Researcher: A helical leucine stands out at this site, covered by both the framework and the loops of a nanobody. It belongs to our target, an SCP2 domain-containing protein from an Acidimicrobiia bacterium.

The target sequence is: MRDPQYRRGLVLEYLSDEWIQEADAALEASGLRAPDGERFAVEQRVGEVVFHMVFDSSGVSVRTGAASDPAVVFCQSWDTAVAIAQGEQSAEEAVLNGEITFEGDPMALLSHRRLLAHAEDVFADVRARTAWDT

The starting nanobody is: QVQLQESGGGLVQAGGSLRLSCAASGSISSDSAMGWYRQAPGKEREFVAAIFSSGRTNYADSVKGRFTISRDNAKNTVYLQMNSLKPEDTAVYYCAVAEGRFFPTRYWGQGTQVTVSS

Predicted structure:
Amino acid sequence: MRDPQYRRGLVLEYLSDEWIQEADAALEASGLRAPDGERFAVEQRVGEVVFHMVFDSSGVSVRTGAASDPAVVFCQSWDTAVAIAQGEQSAEEAVLNGEITFEGDPMALLSHRRLLAHAEDVFADVRARTAWDT
Amino acid sequence: QVQLQESGGGLVQAGGSLRLSCAASGSISSDSAMGWYRQAPGKEREFVAAIFSSGRTNYADSVKGRFTISRDNAKNTVYLQMNSLKPEDTAVYYCAVAEGRFFPTRYWGQGTQVTVSS
Repeated sequence: MRDPQYRRGLVLEYLSDEWIQEADAALEASGLRAPDGERFAVEQRVGEVVFHMVFDSSGVSVRTGAASDPAVVFCQSWDTAVAIAQGEQSAEEAVLNGEITFEGDPMALLSHRRLLAHAEDVFADVRARTAWDT
Repeated sequence: QVQLQESGGGLVQAGGSLRLSCAASGSISSDSAMGWYRQAPGKEREFVAAIFSSGRTNYADSVKGRFTISRDNAKNTVYLQMNSLKPEDTAVYYCAVAEGRFFPTRYWGQGTQVTVSS
């Protein structure tokens, strides 16, 4: 098992393979999971980057690549995603401005809102180690 | 669950005014954004105006100076004051609410018809 202190000096590029690995490890450590009998996936397309998350009773994971059966796909440009992550724009502003679009129906996520909010909190810790260069 | 109910649409002559309202029932985040889109027959749904939790607003160029968006957070209600209406403003107007950070959701209303006759 790797000592987490060896990672304190790391600067993670947003949505790099290393960033995704750190996010996946943080989600695993959180113990978050969907209720028994529930499973859903969410896919993110950020410019050329594609990754997805799976929520089920065994936990929450994040992986590079497309999901096989996503409930929702979120699509946005790299610039939009970085502006949101840096606090220059909110996600709800980007949605209403048409800068974030969807495949599928994001209303399908309503019953999972609390779980998703906890997952968003986990990502906040990973964002603290993120580099925001070009 | 959040449900959106629009009202205030109707038939009006060019140069006239209408005020649209949209009430959100259910629980929405205090950081939600509220807005309006419209869709004319044979066209894609297009952005009209939005108001953010900060009070900031954004407008489509085609409506700037004629339309004013406002919100009443105590009532979870957004308004669109439409002045100097033109036949080109004829469309179904849809209320929209967005909320969330990494997994944003967007809610649509059922739409209200606005018809501007020349």

How do they meet?

Modeller: Every structure and outcome here is a model's prediction, and none is an experimental measurement. Numbering runs sequentially along each chain, without an antibody scheme. That leucine, target Leu96, lies against binder Ala33, Phe47, Ala50 and Ala98. The binder's third loop, CDR3, reaches across nonpolar target residues such as Phe74 and Val95 to Glu120. This design is our first reference, meaning the best so far, on which each round builds.

Researcher: What comes of changing binder arginine 106 to methionine, in CDR3?

Modeller: Predicted affinity is lower, so the edit is dropped. Methionine keeps arginine's contacts with target Val95 and Phe102 and adds Pro106. Elsewhere, binder Asn58 loses its hydrogen bond to target Asn97, which may offset the extra packing.

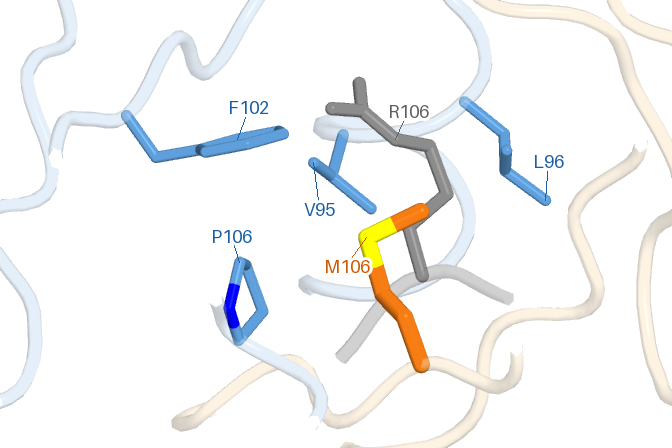
Arginine 106 to methionine, with the old side chain gray, the new one orange, and target Val95, Leu96, Phe102 and Pro106 blue. In every panel, a dashed line is a polar contact in that particular model; the text follows the consensus of the predictions, so the two can differ.

Researcher: And glycine 100 to serine with tyrosine 107 to arginine, both in CDR3?

Modeller: The modelled interaction gets much weaker. Serine adds a hydrogen bond to target Glu92, but arginine gives up tyrosine's contact with target Leu110, and binder Arg101 loses hydrogen bonds to target Ala117 and Glu120. Either edit could be responsible, and neither stays.

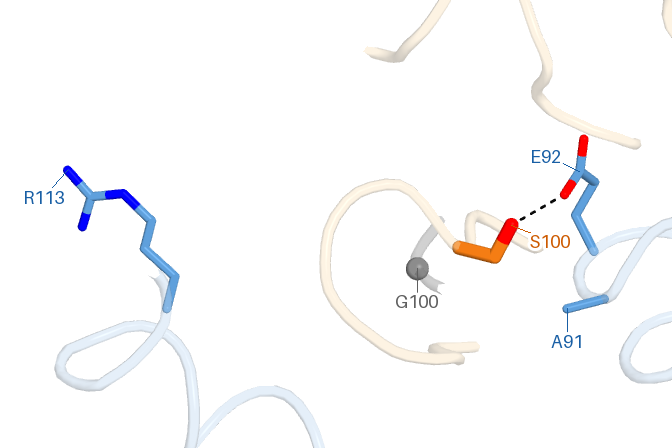
Glycine 100 to serine, beside target Ala91, Glu92 and Arg113.

Researcher: Suppose alanine 33 to glutamine, in CDR1, accompanies arginine 106 to methionine.

Modeller: Predicted affinity is higher, and the pair becomes the reference. Gln33 touches target Glu92 but no longer Leu96, while Met106 trades target Val95 and Phe102 for Pro106. Binder Gly100 gains a backbone hydrogen bond with target Ala91. Since methionine alone is unfavorable, glutamine makes the difference in this pairing, perhaps by letting CDR3 settle differently.

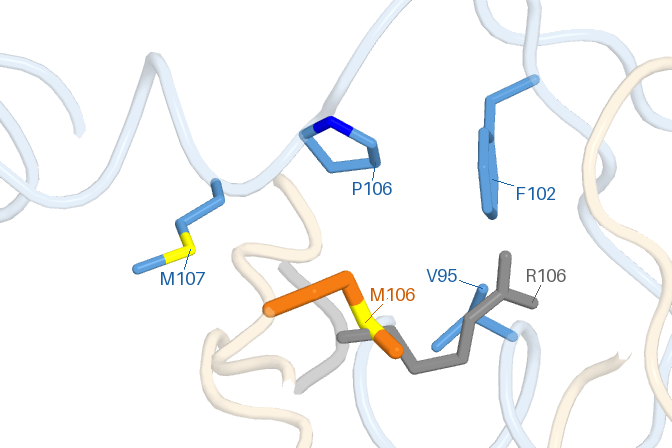
Arginine 106 to methionine, near target Val95, Phe102, Pro106 and Met107.

Researcher: What about glycine 35 to arginine in CDR1, plus phenylalanine 103 to isoleucine in CDR3?

Modeller: That gives a far weaker modelled interaction, with no reliable placement of the binder. In the reference, Gly35 makes no lasting contact, while Phe103 rests against target Val42, Met53, Leu116 and Glu120. Isoleucine may underfill that space, or arginine may crowd its neighbours.

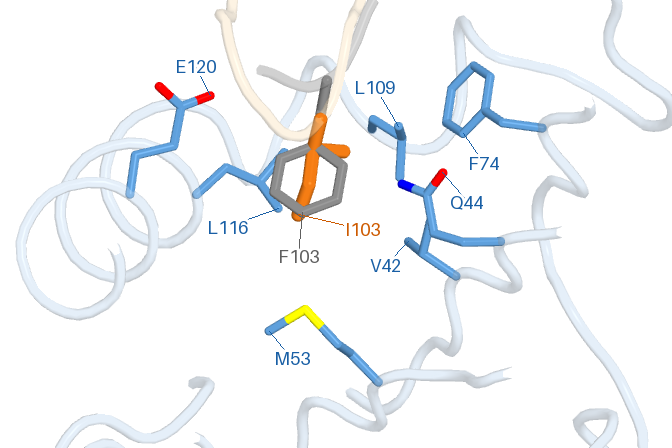
Phenylalanine 103 to isoleucine, among target Val42, Met53, Leu116 and Glu120.

Researcher: How does glycine 100 to alanine fare alone?

Modeller: Predicted affinity is far lower, and the complex becomes uncertain. Gly100 hydrogen bonds through its backbone to target Ala91 and Glu92. Even a methyl group may obstruct that close approach or disfavor the bend it requires, so glycine stays.

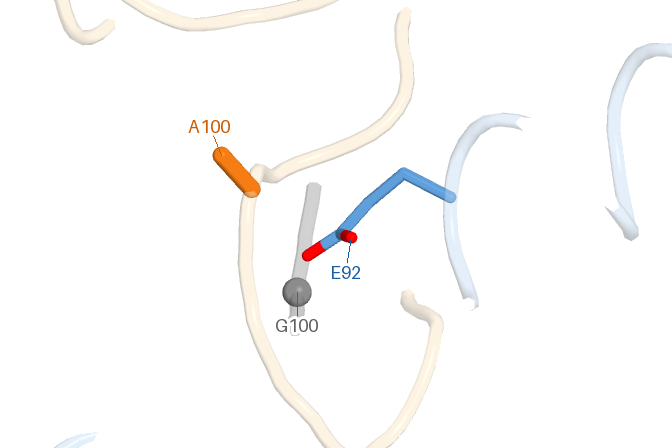
Glycine 100 to alanine, next to target Glu92.

Researcher: Then glycine 100 to serine with phenylalanine 102 to lysine, also in CDR3?

Modeller: The modelled interaction gets much weaker, leaving no trustworthy arrangement. Binder Phe102 normally lies against target Ile84, Ala85, Glu120 and Arg127. Lysine lacks its broad flat surface, though losing glycine could suffice to explain the result.

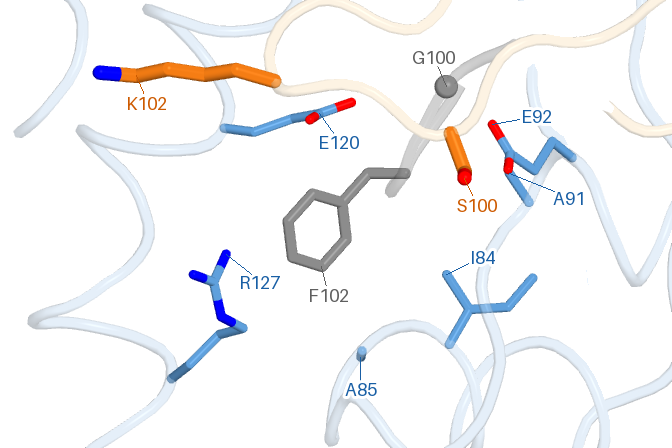
Phenylalanine 102 to lysine and glycine 100 to serine, overlaid on the reference pose near target Ile84, Ala85, Glu92 and Arg127.

Researcher: Between those positions, what does arginine 101 to proline do?

Modeller: It leaves predicted affinity far lower. The residue keeps its backbone hydrogen bond with target Ala91, but binder Gly100 loses its own, and binder Pro104 leaves target Ile100. Proline's constrained backbone probably distorts the surrounding loop.

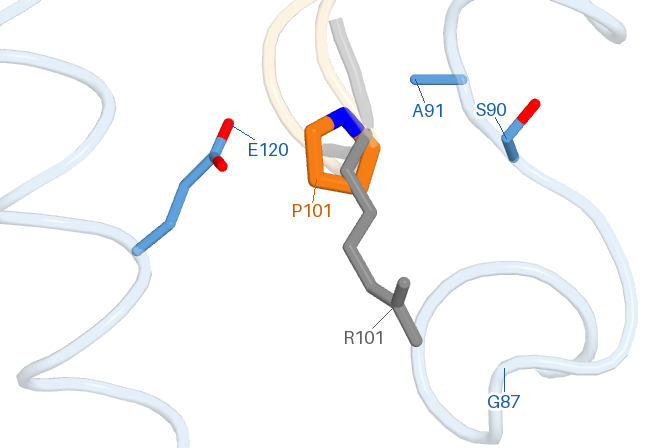
Arginine 101 to proline, with target Gly87, Ser90, Ala91 and Glu120.

Researcher: The next round pairs glycine 35 to proline with glutamate 99 to aspartate, in CDR3.

Modeller: The modelled interaction gets weaker. Proline gains contact with target Leu96. However, where glutamate only grazes target Glu92 and Arg113, the shorter aspartate puts its negative charge near Glu92, and binder Gly100 loses a hydrogen bond to that residue. Repulsion is plausible, though proline may contribute.

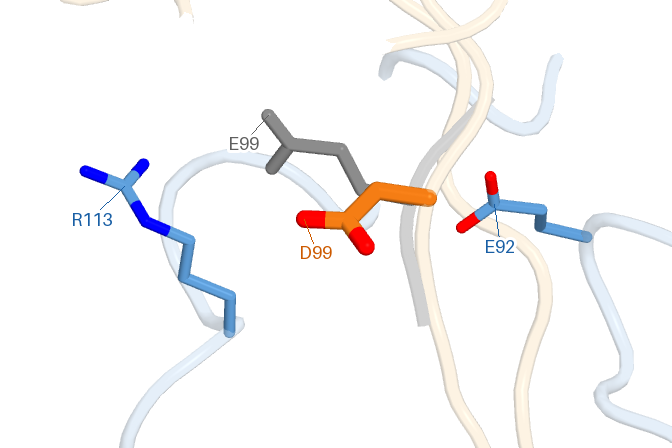
Glutamate 99 to aspartate, near target Glu92 and Arg113.

Researcher: And arginine 101 to isoleucine?

Modeller: Predicted affinity is lower, so arginine remains. The backbone bond with target Ala91 survives this swap to a branched, uncharged side chain, and the contacts don't explain the decline.

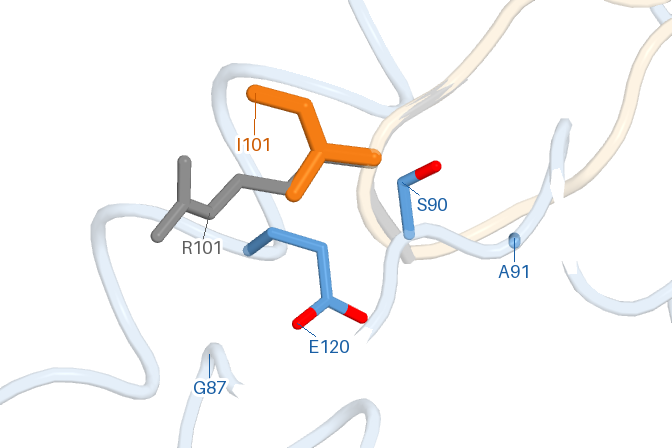
Arginine 101 to isoleucine, beside target Ser90, Ala91 and Glu120.

Researcher: What happens with tyrosine 107 to phenylalanine?

Modeller: Removing the hydroxyl makes the modelled interaction weaker. Either ring touches target Leu110, but binder Phe103 exchanges target Val42 for Phe123, and binder Pro104 loses target Ile100. The cost may therefore be indirect. Tyrosine stays.

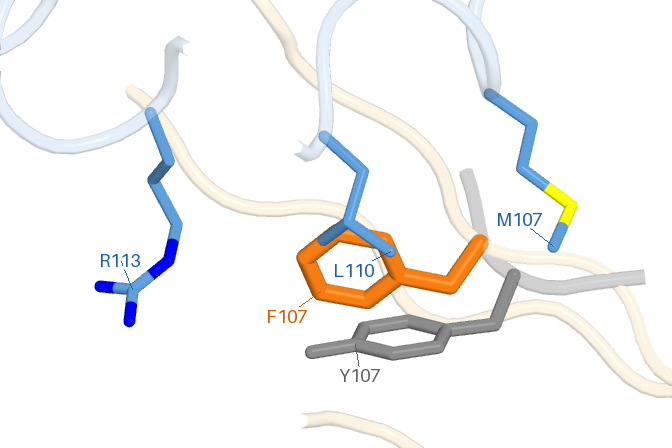
Tyrosine 107 to phenylalanine, with target Met107, Leu110 and Arg113.

Researcher: How about glycine 100 to serine together with phenylalanine 103 to tyrosine?

Modeller: Predicted affinity is much lower, with no dependable structure from which to read new contacts. Serine may disturb the backbone bonds to target Ala91 and Glu92, but this round cannot separate that from the hydroxyl added at binder position 103.

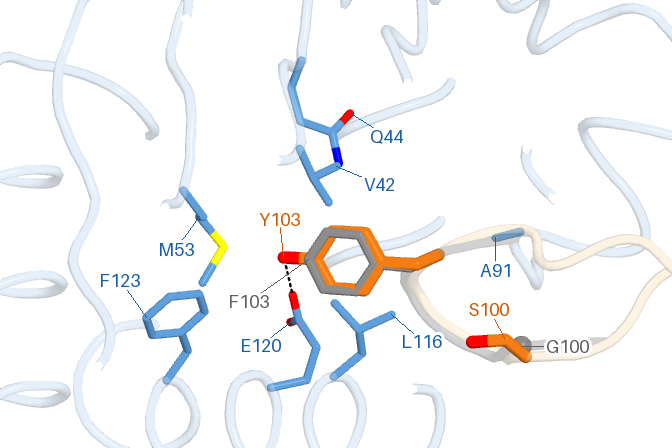
Phenylalanine 103 to tyrosine and glycine 100 to serine, among target Val42, Ala91, Leu116 and Glu120.

Researcher: Earlier in CDR3, what of alanine 98 to histidine with glutamate 99 to arginine?

Modeller: The modelled interaction gets far weaker, and the binder's position is unresolved. Ala98 sits against target Glu92 and Leu96, where histidine may be too bulky. The charge reversal next door could also matter. The reference is unchanged.

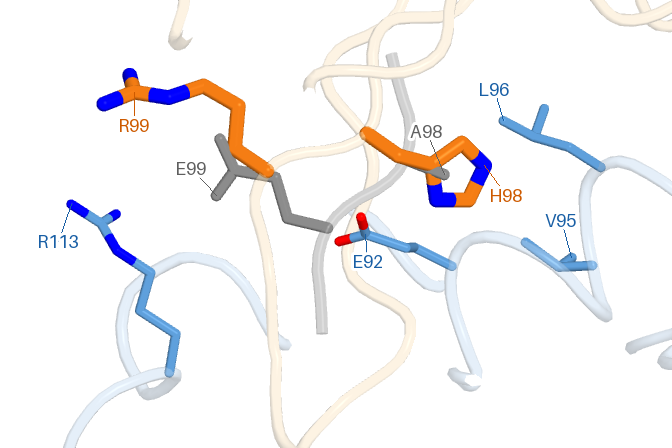
Alanine 98 to histidine and glutamate 99 to arginine, superimposed on the reference pose by target Glu92, Leu96 and Arg113.

Researcher: And glutamine 33 back to alanine, with alanine 98 to leucine?

Modeller: Much lower predicted affinity results, without a credible docking. Both reference residues touch target Glu92. Leucine suits the nearby target Leu96 chemically but may not fit, and its effect is entangled with the loss of glutamine.

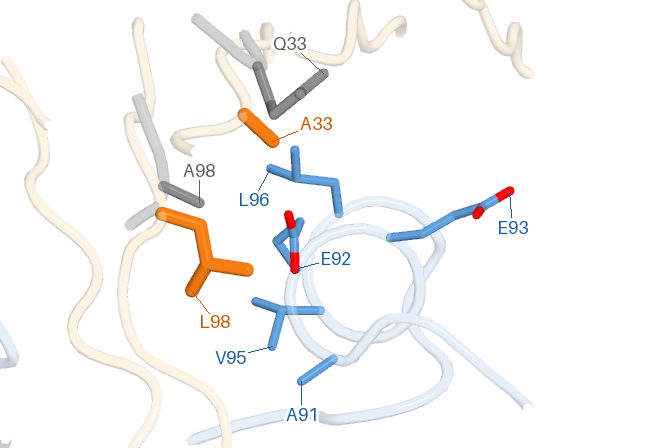
Alanine 98 to leucine and glutamine 33 to alanine, near target Glu92, Val95 and Leu96.

Researcher: What follows from alanine 98 to proline with phenylalanine 102 to tryptophan?

Modeller: The modelled interaction gets stronger, and both edits enter the reference. Pro98 keeps target Glu92 and Leu96 and adds Val95. Trp102 retains the old ring's partners and also reaches target Ala117. Binder Gln33 loses target Glu92, and binder Phe103 loses target Met53. A compact ring at 98 and a broader one at 102 may fill the surface better, but neither can be credited alone.

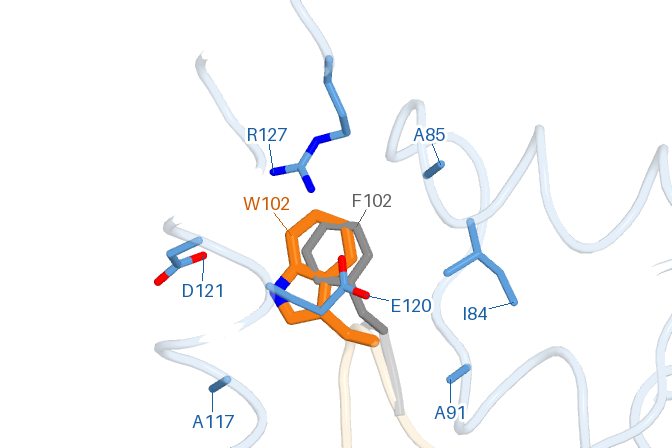
Phenylalanine 102 to tryptophan, among target Ile84, Ala85, Ala117, Glu120 and Arg127.

Researcher: Now phenylalanine 52 to glycine, in CDR2, with proline 98 to leucine?

Modeller: Predicted affinity is far lower, and no convincing complex emerges. Glycine removes a ring that covers target Glu93, Leu96 and Asn97, while leucine again brings bulk to binder position 98. Both could hurt, and neither is kept.

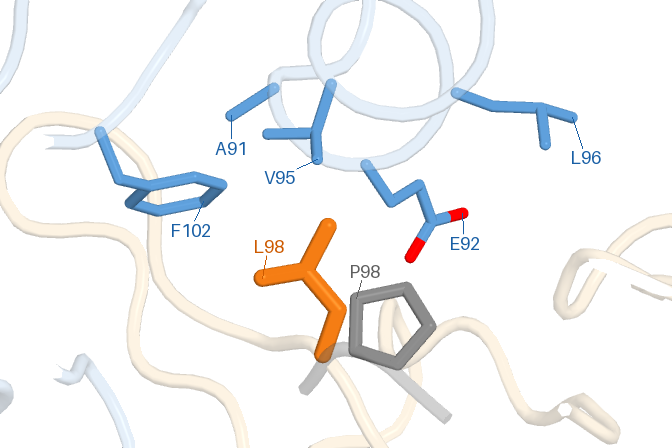
Proline 98 to leucine, beside target Glu92, Val95 and Leu96.

Researcher: What does methionine 106 to histidine give?

Modeller: A much weaker modelled interaction, with the binder's placement in doubt. Methionine lies against target Pro106, and a rigid, more polar ring may match that nonpolar surface less well than a flexible chain.

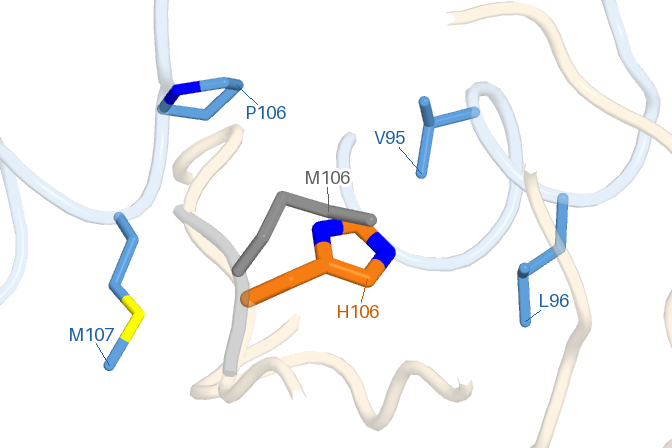
Methionine 106 to histidine, laid onto the reference pose near target Val95, Pro106 and Met107.

Researcher: And phenylalanine 103 to tyrosine by itself?

Modeller: Predicted affinity is higher, making this the reference. The ring loses target Val42 but keeps Phe74, Leu116 and Glu120, and now hydrogen bonds to Glu120. Tyrosine seems to suit a greasy patch with an acidic edge. That points to serine as the problem in the earlier pairing, although the surrounding design differs.

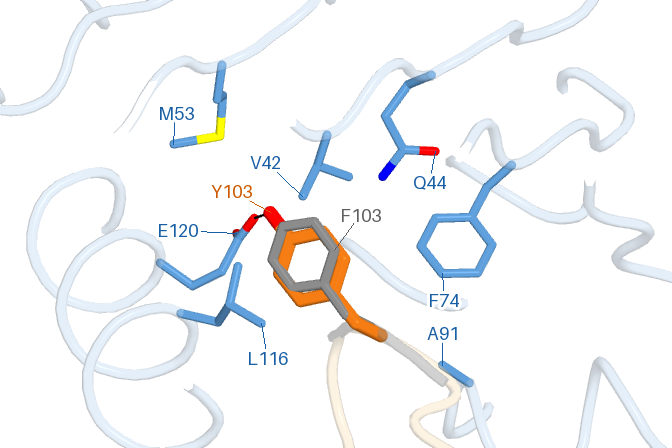
Phenylalanine 103 to tyrosine, with target Val42, Phe74, Leu116 and Glu120.

Researcher: What about arginine 56 to glycine, in CDR2?

Modeller: Predicted affinity is essentially unchanged, and the reference stands. Arginine's hydrogen bond to target Asn97 disappears, as does the one from binder Tyr107 to target Arg113, suggesting that neither is crucial.

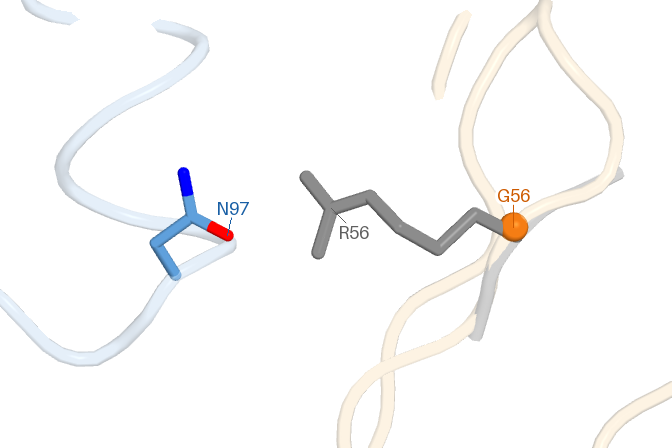
Arginine 56 to glycine, beside target Asn97.

Researcher: Which design is best overall?

Modeller: The one carrying Gln33, Pro98, Trp102, Tyr103 and Met106. Its predicted affinity is far higher than the starting design's, and its interface is modelled with confidence.

Its sequence is: QVQLQESGGGLVQAGGSLRLSCAASGSISSDSQMGWYRQAPGKEREFVAAIFSSGRTNYADSVKGRFTISRDNAKNTVYLQMNSLKPEDTAVYYCAVPEGRWYPTMYWGQGTQVTVSS

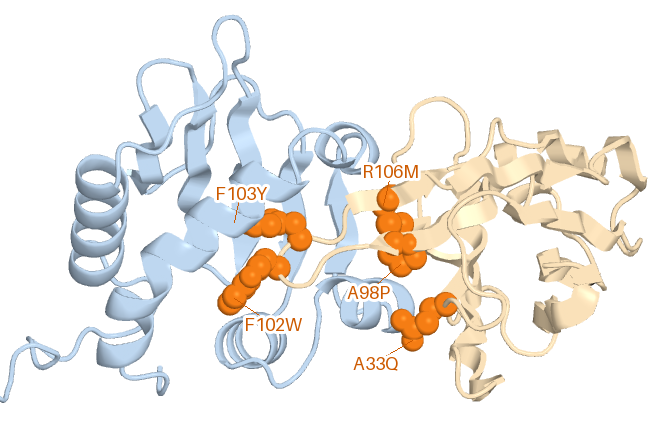
The whole final complex, with the target pale blue, the binder pale orange, and side chains that differ from the start as orange spheres.

Researcher: So what does this target want from a binder?

Modeller: The predictions favor a closely fitted CDR3. That means a compact residue such as proline at 98, against target Val95 and Leu96, and glycine at 100, bonding through its backbone to target Ala91 and Glu92. They favor aromatics next: tryptophan at 102 by target Ile84 and Arg127, and tyrosine at 103 by target Leu116 and Glu120. Binder Arg101 and Tyr107 are preferred to the alternatives tried, and Met106 is favored in company with Gln33. Outside that loop, binder Phe47, Ala50 and Phe52 give target Leu96 a nonpolar cover, while binder Tyr37 and Trp108 meet target Phe102.

In the binder, the predictions argue against a side chain at 100, proline or isoleucine at 101, and histidine at 106. With less certainty, because the edits come in pairs, they also discourage bulk at 98, aspartate or arginine at 99, replacing Gly35, and removing the aromatic rings at 52, 102 and 103.